The target is a DUF2147 domain-containing protein from Aquiflexum.

Target sequence: MKTLTMISIFLLSSISLKAQESILGHWNTGQENTVIEIKETDGKMEGRIISSDHPKAPLGKLILKELRREENLLKGKLYSPKFDKWFDASFSQQSNDCEVTIKVGWVERKVNWTKLQ

Starting minibinder sequence: NNFSFSEVDELAFYLENFEALLEEYVARNGASEEEIEELKKEFKRLLEEYPSPEEAFEEFKKFLAR

The two are predicted to dock like this:
């Protein structure tokens, strides 16, 4: 008449999901303190200028689109307001730094963006 | 007023200038495809060596003039 106490081996799912660093947020591009906000809207990740020290910066302008993850990189297109053109870009984030690789014709250029806050 | 927020704009500008200069050079002096590729490699090297595309382009003009 004794109740069998079941010893459950419950896995401590110490799924401490590694806090996956997110590309979403505010990024300082370094030039003129121009800040890009990357956010998800209607299931799409897009980036827009939200502030700049340049008095003619096109605030709210879409400058990152078609962001998609391919292997270990985020890829997309970066807009140049000066040239009115989109360039292929890839994004490699490490903590609060993002190495942005941009293809311009037959040349690649790497720049660093810094996440704010 | 032209707005620029990244080195992409500067690079694109000087890459266009490079291609125009190269086209003028070829028209004036002639160049094989191999020579054209070596000139492109030289500009690419200068882009890596100098702090800005402007400085790399000025050095390339000096290279062509030698």
């Amino acid at each position: 008449m004794k109740t069998l106490t079941m010893i459950s081996i419950f896995l401590l799912s110490s799924i401490s999901l590694k806090a996956q660093e997110s590309i979403l947020g505010h990024w300082n591009t370094g030039q003129e303190n121009t800040v890009i906000e990357i956010k998800e809207t209607d299931g799409k990740m897009e980036g827009r200028i939200i502030s700049s020290d340049h008095p003619k910066a096109p605030l709210g302008k879409l400058i990152l689109k078609e962001l998609r993850r391919e292997e270990n990189l985020l890829k997309g297109k970066l807009y140049s307001p000066k040239f009115d053109k989109w360039f292929d870009a890839s994004f490699s984030q490490q903590s609060n730094d993002c190495e942005v690789t941009i293809k311009v014709g037959w040349v690649e250029r790497k720049v660093n963006w810094t996440k704010l806050q | 007023n032209n707005f620029s927020f990244s080195e992409v704009d500067e690079l694109a500008f000087y890459l266009e200038n490079f291609e125009a200069l190269l086209e003028e050079y070829v028209a004036r002096n002639g160049a094989s495809e191999e020579e054209i590729e070596e000139l492109k490699k030289e500009f690419k090297r200068l882009l890596e060596e100098y702090p800005s595309p402007e400085e790399a382009f000025e050095e390339f003009k000096k290279f062509l003039a030698r």

All structures here are computer models, and all effects on binding are predicted from them rather than measured.

## Trial 1: Ser4 and Asp9

Problem: Does giving the binder tyrosine in place of Ser4 and glutamate in place of Asp9 reduce its hold on the target?

Solution: No, the predicted hold becomes firmer. Ser4 only grazes the target, whereas Tyr4 lies against target Thr29, Thr34, Ile49, Ile63, Leu78 and Pro81 and hydrogen-bonds to the backbone of target Tyr79. Glu9 keeps a hydrogen bond to target Ser80 and adds one to the target's Lys82 backbone. Burying the ring plausibly helps, though either substitution could contribute. This becomes the working design.

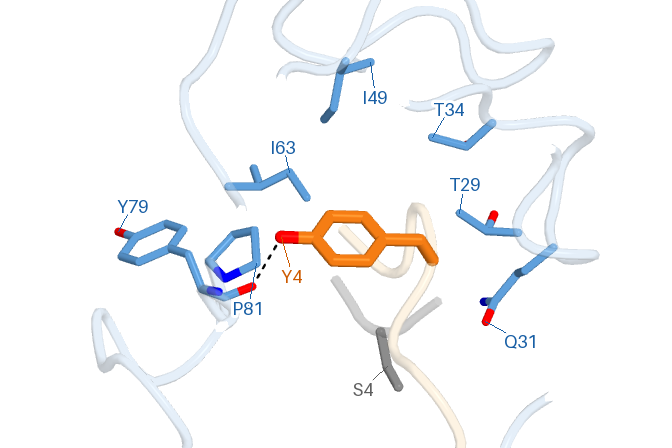
Tyrosine (orange) in place of Ser4 (gray, old binder overlaid on the new pose), with target residues including Thr34, Ile49 and Tyr79 in blue. The close-ups each come from a single predicted structure, whose polar contacts are dashed; the description keeps to bonds found in a majority of the models.

## Trial 2: Leu11 and Lys40

Problem: With tryptophan in place of Leu11 and valine in place of Lys40, is the binder stronger or weaker than the working design?

Solution: Weaker, by prediction. Trp11 keeps target Val107 and Arg109 but loses Val104, and Val40 gives up lysine's contact with target Trp106. One side chain may be too bulky and the other too short.

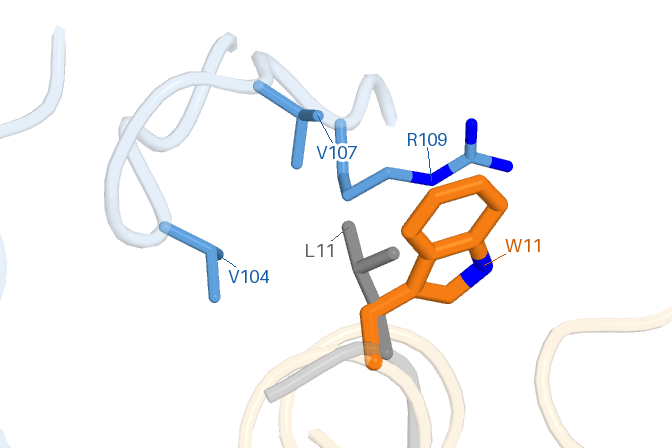
Tryptophan in place of Leu11, with target Val104, Val107 and Arg109.

## Trial 3: Glu7 and Leu15

Problem: Are arginine in place of Glu7 and threonine in place of Leu15 likely to make the binder stickier?

Solution: No, it is predicted to be far less sticky. No reliable bound structure emerges, so we reason from the old contacts: Arg7 might repel target Arg109, and threonine offers less hydrophobic surface to target Val104, Trp106 and Val107.

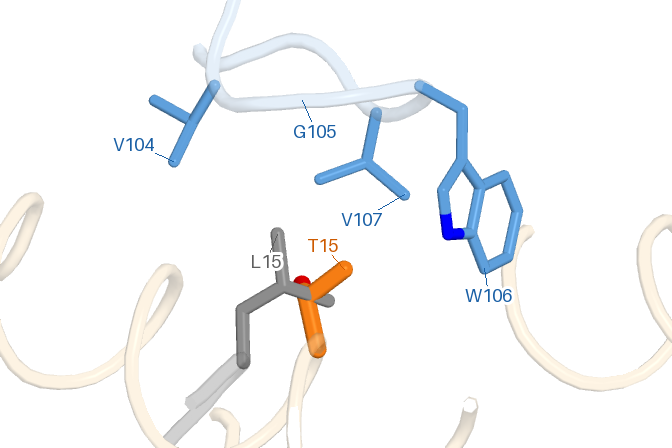
Threonine in place of Leu15, with target Val104, Trp106 and Val107.

## Trial 4: Ala12 and Phe13

Problem: Is binding preserved with valine in place of Ala12 and glutamate in place of Phe13?

Solution: Predicted binding is preserved and improved. Ala12 meets only target Phe83, while Val12 also reaches target Phe87 and Val104, probably filling that hydrophobic patch better. Phe13 hardly engages the target, and Glu13 makes no lasting contact. Both substitutions join the working design.

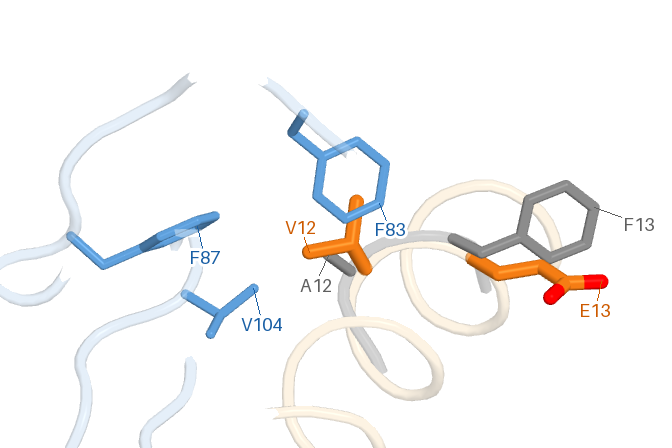
Valine in place of Ala12 and glutamate in place of Phe13, with target Phe83, Phe87 and Val104.

## Trial 5: Phe5

Problem: Does glutamate in place of Phe5 loosen the binder's hold?

Solution: Yes, the modelled hold is reduced. Phe5 nestles among target Leu78, Tyr79, Ser80, Phe87 and Ile102. Glutamate retains only Leu78 of these, and its new hydrogen bond to target Trp113 apparently cannot repay the lost packing.

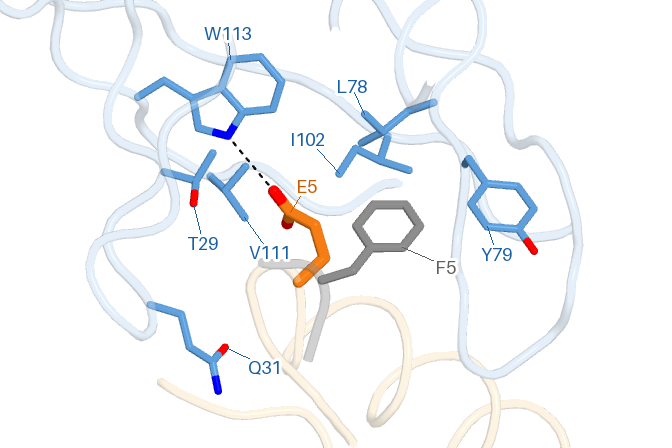
Glutamate in place of Phe5, with target Leu78, Ile102 and Trp113.

## Trial 6: Leu15 and Pro51

Problem: Which describes the variant with asparagine in place of Leu15 and glycine in place of Pro51: stronger or weaker?

Solution: A weaker binder is predicted. Asn15 gains a hydrogen bond to the target backbone but stops packing against target Trp106 and Val107. Gly51 loses a backbone hydrogen bond to target Arg109. Either loss could matter.

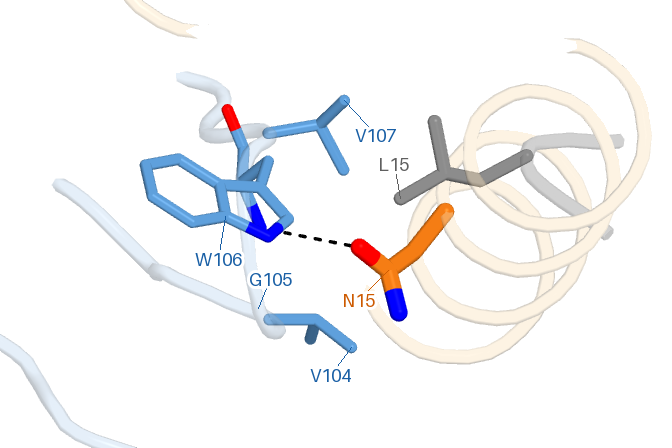
Asparagine in place of Leu15, with target Val104, Gly105, Trp106 and Val107.

## Trial 7: Phe5 and Val8

Problem: Should we expect a stickier binder from valine in place of Phe5 and arginine in place of Val8?

Solution: No, predicted binding is far weaker, and the binder cannot be placed with confidence. Both original residues touch target Phe87 and Ile102, so shrinking one and charging the other probably spoils a shared hydrophobic contact.

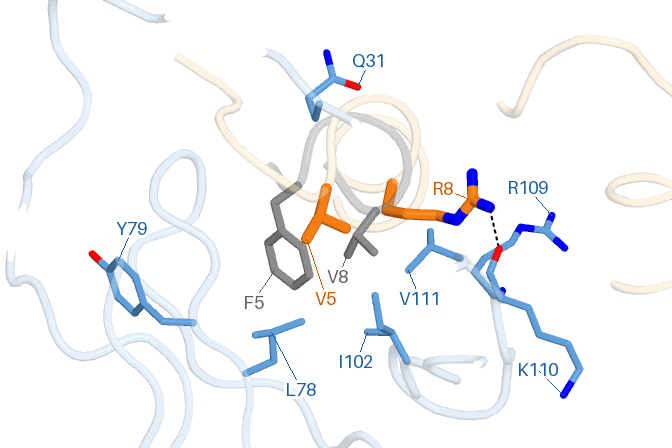
Valine in place of Phe5 and arginine in place of Val8, with target Leu78, Ile102 and Arg109.

## Trial 8: Phe3 and Glu7

Problem: Is binding maintained with glutamate in place of Phe3 and tryptophan in place of Glu7?

Solution: No, computed binding is reduced. Glu3 exchanges packing against target Ile49, His54, Ala57, Pro58 and Pro81 for a backbone hydrogen bond to target Gln31. Trp7 reaches target Ile102 and Val111 but sacrifices a salt bridge to target Arg109. The two effects cannot be separated here.

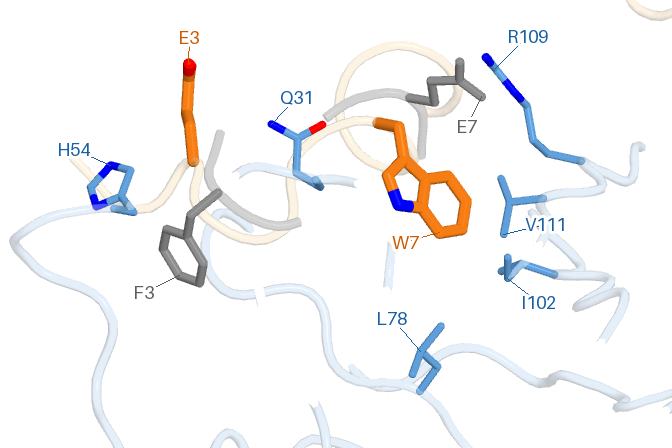
Glutamate in place of Phe3 and tryptophan in place of Glu7, old binder overlaid, with target Gln31, His54 and Arg109.

## Trial 9: Phe3 and Lys44

Problem: Do alanine in place of Phe3 and isoleucine in place of Lys44 weaken the hold?

Solution: Yes, the predicted hold weakens. Ala3 still touches target His54 and Ala57 but misses Ile49, Pro58 and Pro81. Ile44 engages target Trp106 more than lysine does, seemingly without compensating.

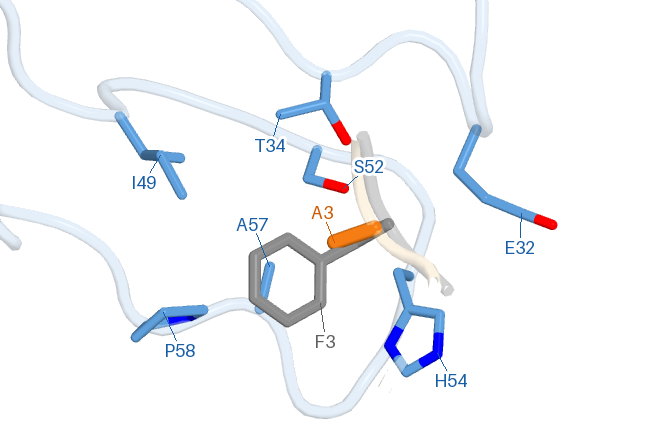
Alanine in place of Phe3, with target Ile49, His54, Ala57 and Pro58.

## Trial 10: Phe5

Problem: Does tyrosine in place of Phe5 give a stronger binder or a weaker one?

Solution: A weaker one, as modelled. Tyr5 keeps target Leu78 and Ile102 but loses Tyr79, Ser80 and Phe87, and binder Glu7 loses its salt bridge. The added hydroxyl may fit poorly in this largely nonpolar site.

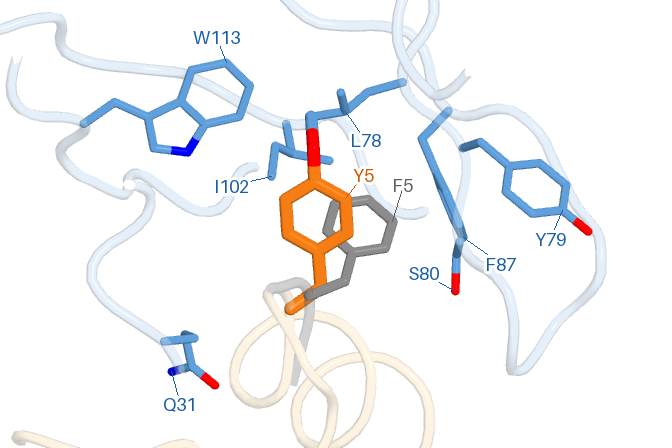
Tyrosine in place of Phe5, with target Leu78, Phe87 and Ile102.

## Trial 11: Val12

Problem: Is isoleucine in place of Val12 likely to make the binder stickier?

Solution: No, it is expected to be less sticky. Both residues touch target Phe83, Phe87 and Val104, so local contacts do not explain this. Elsewhere, binder Leu47 and Pro51 lose backbone hydrogen bonds to target Arg109, perhaps because the extra bulk nudges the binder.

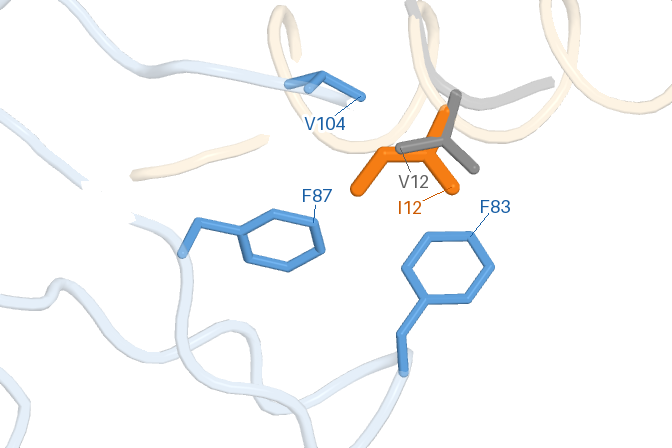
Isoleucine in place of Val12, with target Phe83, Phe87 and Val104.

## Trial 12: Glu7 and Glu9

Problem: Is binding preserved with aspartate in place of Glu7 and arginine in place of Glu9?

Solution: No, predicted binding drops sharply. The shorter Asp7 loses the salt bridge to target Arg109. Arg9 forfeits the hydrogen bond to target Ser80 and brings positive charge beside target Lys82, where repulsion is likely.

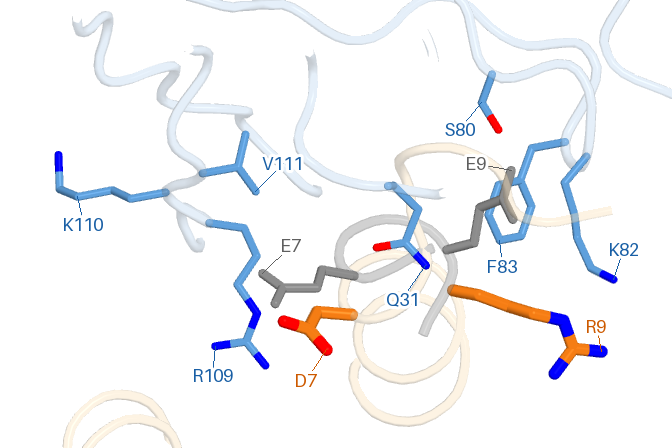
Aspartate in place of Glu7 and arginine in place of Glu9, with target Ser80, Lys82 and Arg109.

## Trial 13: Val8 and Glu9

Problem: Do alanine in place of Val8 and aspartate in place of Glu9 reduce the hold?

Solution: Yes, the computed hold is reduced. Ala8 keeps target Ile102 but loses Phe87, while Asp9 still bonds to target Ser80 but leaves Lys82. Either shortening could be responsible.

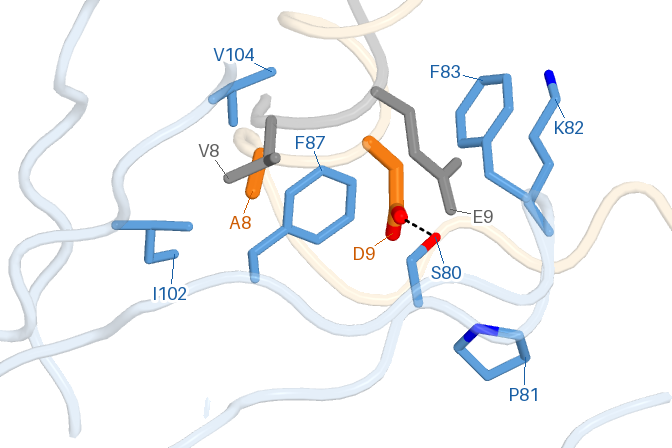
Alanine in place of Val8 and aspartate in place of Glu9, with target Ser80, Phe87 and Ile102.

## Trial 14: Phe3 and Tyr4

Problem: With histidine in place of Phe3 and phenylalanine in place of Tyr4, is binding stronger or weaker?

Solution: It is predicted to be weaker. His3 retains only target His54. Phe4, lacking the hydroxyl, loses the bond to the target's Tyr79 backbone, along with target Thr29 and Ile63. The binder's loop appears less well seated.

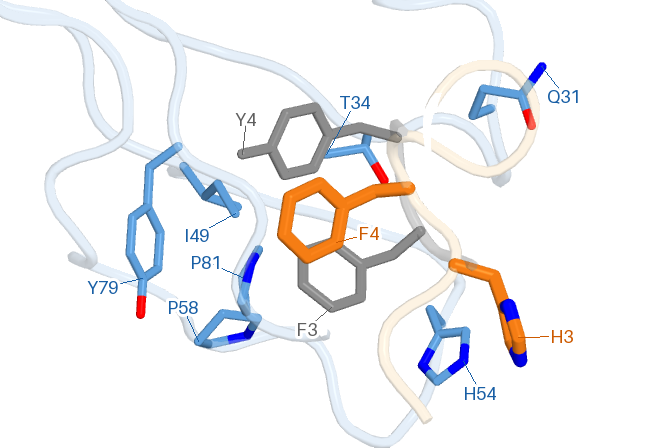
Histidine in place of Phe3 and phenylalanine in place of Tyr4, with target Ile49, His54 and Tyr79.

## Trial 15: Glu9

Problem: Is aspartate in place of Glu9, alone, likely to make the binder stickier?

Solution: Yes, it is predicted to be stickier, and the working design regains its original Asp9. Both acids bond to target Ser80 and touch Lys82 and Phe83, so the gain may lie elsewhere: binder Tyr4 and Phe5 pick up new partners. By inference, Ala8 is the liability in trial 13.

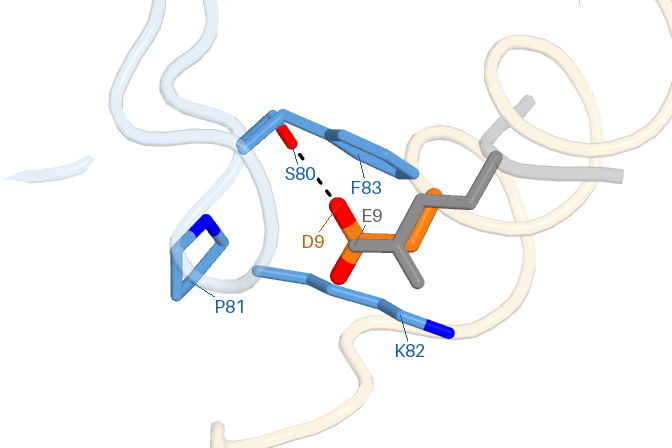
Aspartate in place of Glu9, with target Ser80, Lys82 and Phe83.

## Trial 16: Glu16 and Lys44

Problem: Is binding retained with methionine in place of Glu16 and arginine in place of Lys44?

Solution: Yes, predicted binding is essentially preserved. Replacing two marginal contacts, Met16 rests on target Phe83, and Arg44 lies against target Trp106 and bonds to its backbone. These additions bring no clear benefit, and neither is kept.

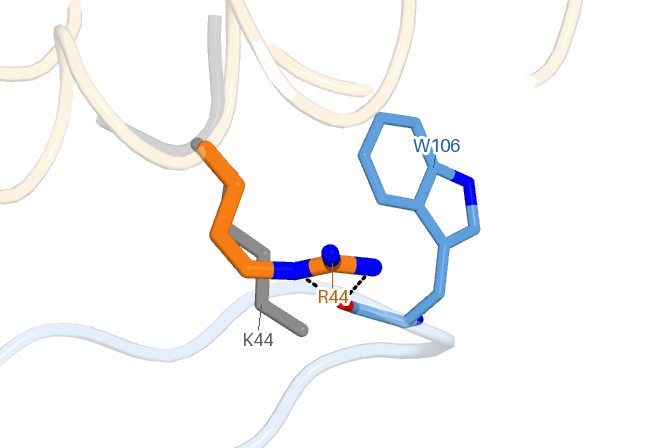
Arginine in place of Lys44, with target Trp106.

## Trial 17: Asn1 and Leu47

Problem: Do serine in place of Asn1 and isoleucine in place of Leu47 loosen the hold?

Solution: No, the modelled hold is about the same. Binder position 1 scarcely meets the target either way. Ile47 loses target Val107, but binder Phe43 takes up that contact, possibly compensating. The working design stays unchanged.

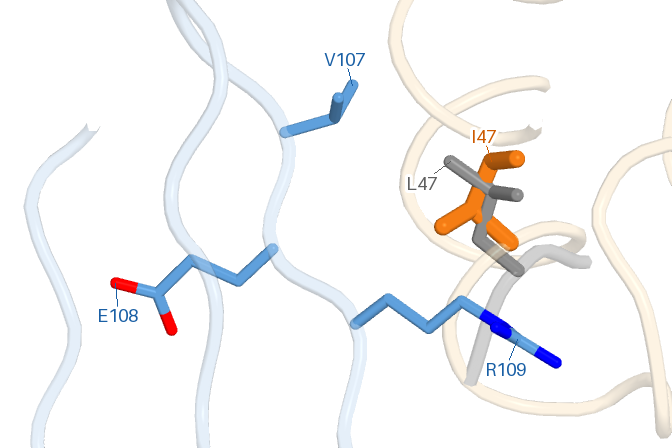
Isoleucine in place of Leu47, with target Val107, Glu108 and Arg109.

## Trial 18: Phe3 and Lys44

Problem: Do glutamate in place of Phe3 and glutamine in place of Lys44 give a stronger binder or a weaker one?

Solution: A stronger one is predicted, and both are kept. Glu3 gives up most of the ring's packing but retains target Pro58 and forms a salt bridge with target Lys61. Gln44 trades a glancing contact for a hydrogen bond to the target's Glu108 backbone. Glu3 lacks that bridge in trial 8, so its value probably depends on the surrounding sequence.

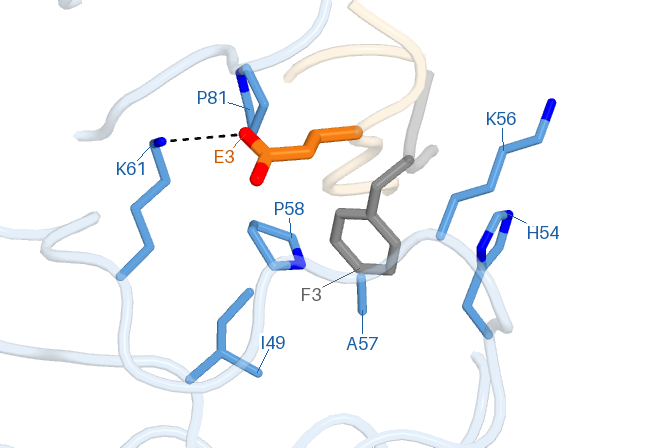
Glutamate in place of Phe3, with target His54, Pro58 and Lys61.

## Trial 19: Glu10 and Lys40

Problem: Are aspartate in place of Glu10 and asparagine in place of Lys40 likely to make the binder stickier?

Solution: No, it is computed to be far less sticky. Binder position 10 remains peripheral, while Asn40 swaps packing against target Trp106 for a bond to its backbone. The binder shifts, and its Glu7 loses target Val111 and Trp113. That rearrangement may explain the large drop.

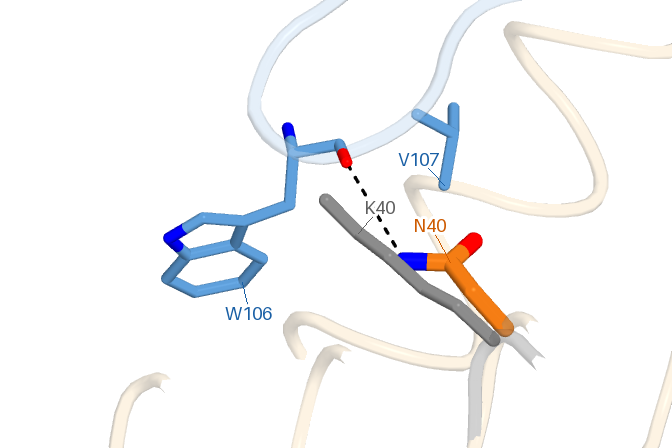
Asparagine in place of Lys40, old binder overlaid, with target Trp106 and Val107.

## What the predictions favor

The best design comes from trial 18 and is predicted to bind far better than the start, with a confidently modelled interface. Its new residues are Glu3, Tyr4, Val12, Glu13 and Gln44.

Final sequence: NNEYFSEVDELVEYLENFEALLEEYVARNGASEEEIEELKKEFQRLLEEYPSPEEAFEEFKKFLAR

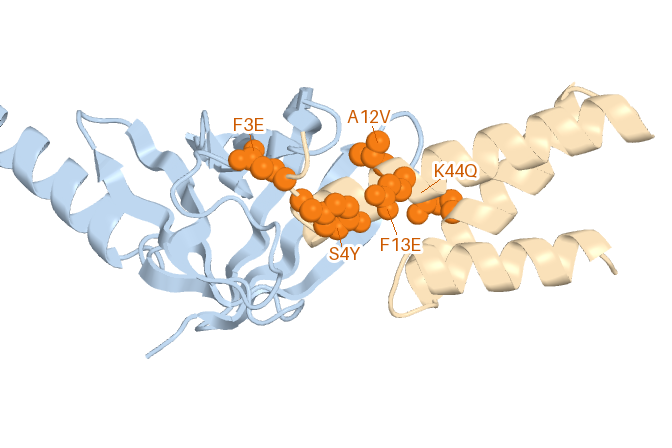
The final complex, with the target pale blue, the binder pale orange and side chains that differ from the start as orange spheres.

The predictions favor aromatic residues in the binder's opening loop, Tyr4 and Phe5, followed by an aliphatic face on its first helix. There, Val8, Leu11, Val12 and Leu15 cover target Phe83, Phe87, Ile102, Val104, Trp106 and Val107. Size matters, as valine outperforms isoleucine at position 12.

Around this core, they favor well-placed acids: binder Glu3 at target Lys61, Glu7 at target Trp113, Asp9 at target Ser80 and Glu13 at target Lys82. From the second helix, Lys40 rests on target Trp106 and Gln44 bonds to the target backbone.

They disfavor glutamate or tyrosine at binder position 5. Paired substitutions also suggest avoiding small or charged residues at 8, polar ones at 15, arginine at 7 or 9, and shorter side chains at 40.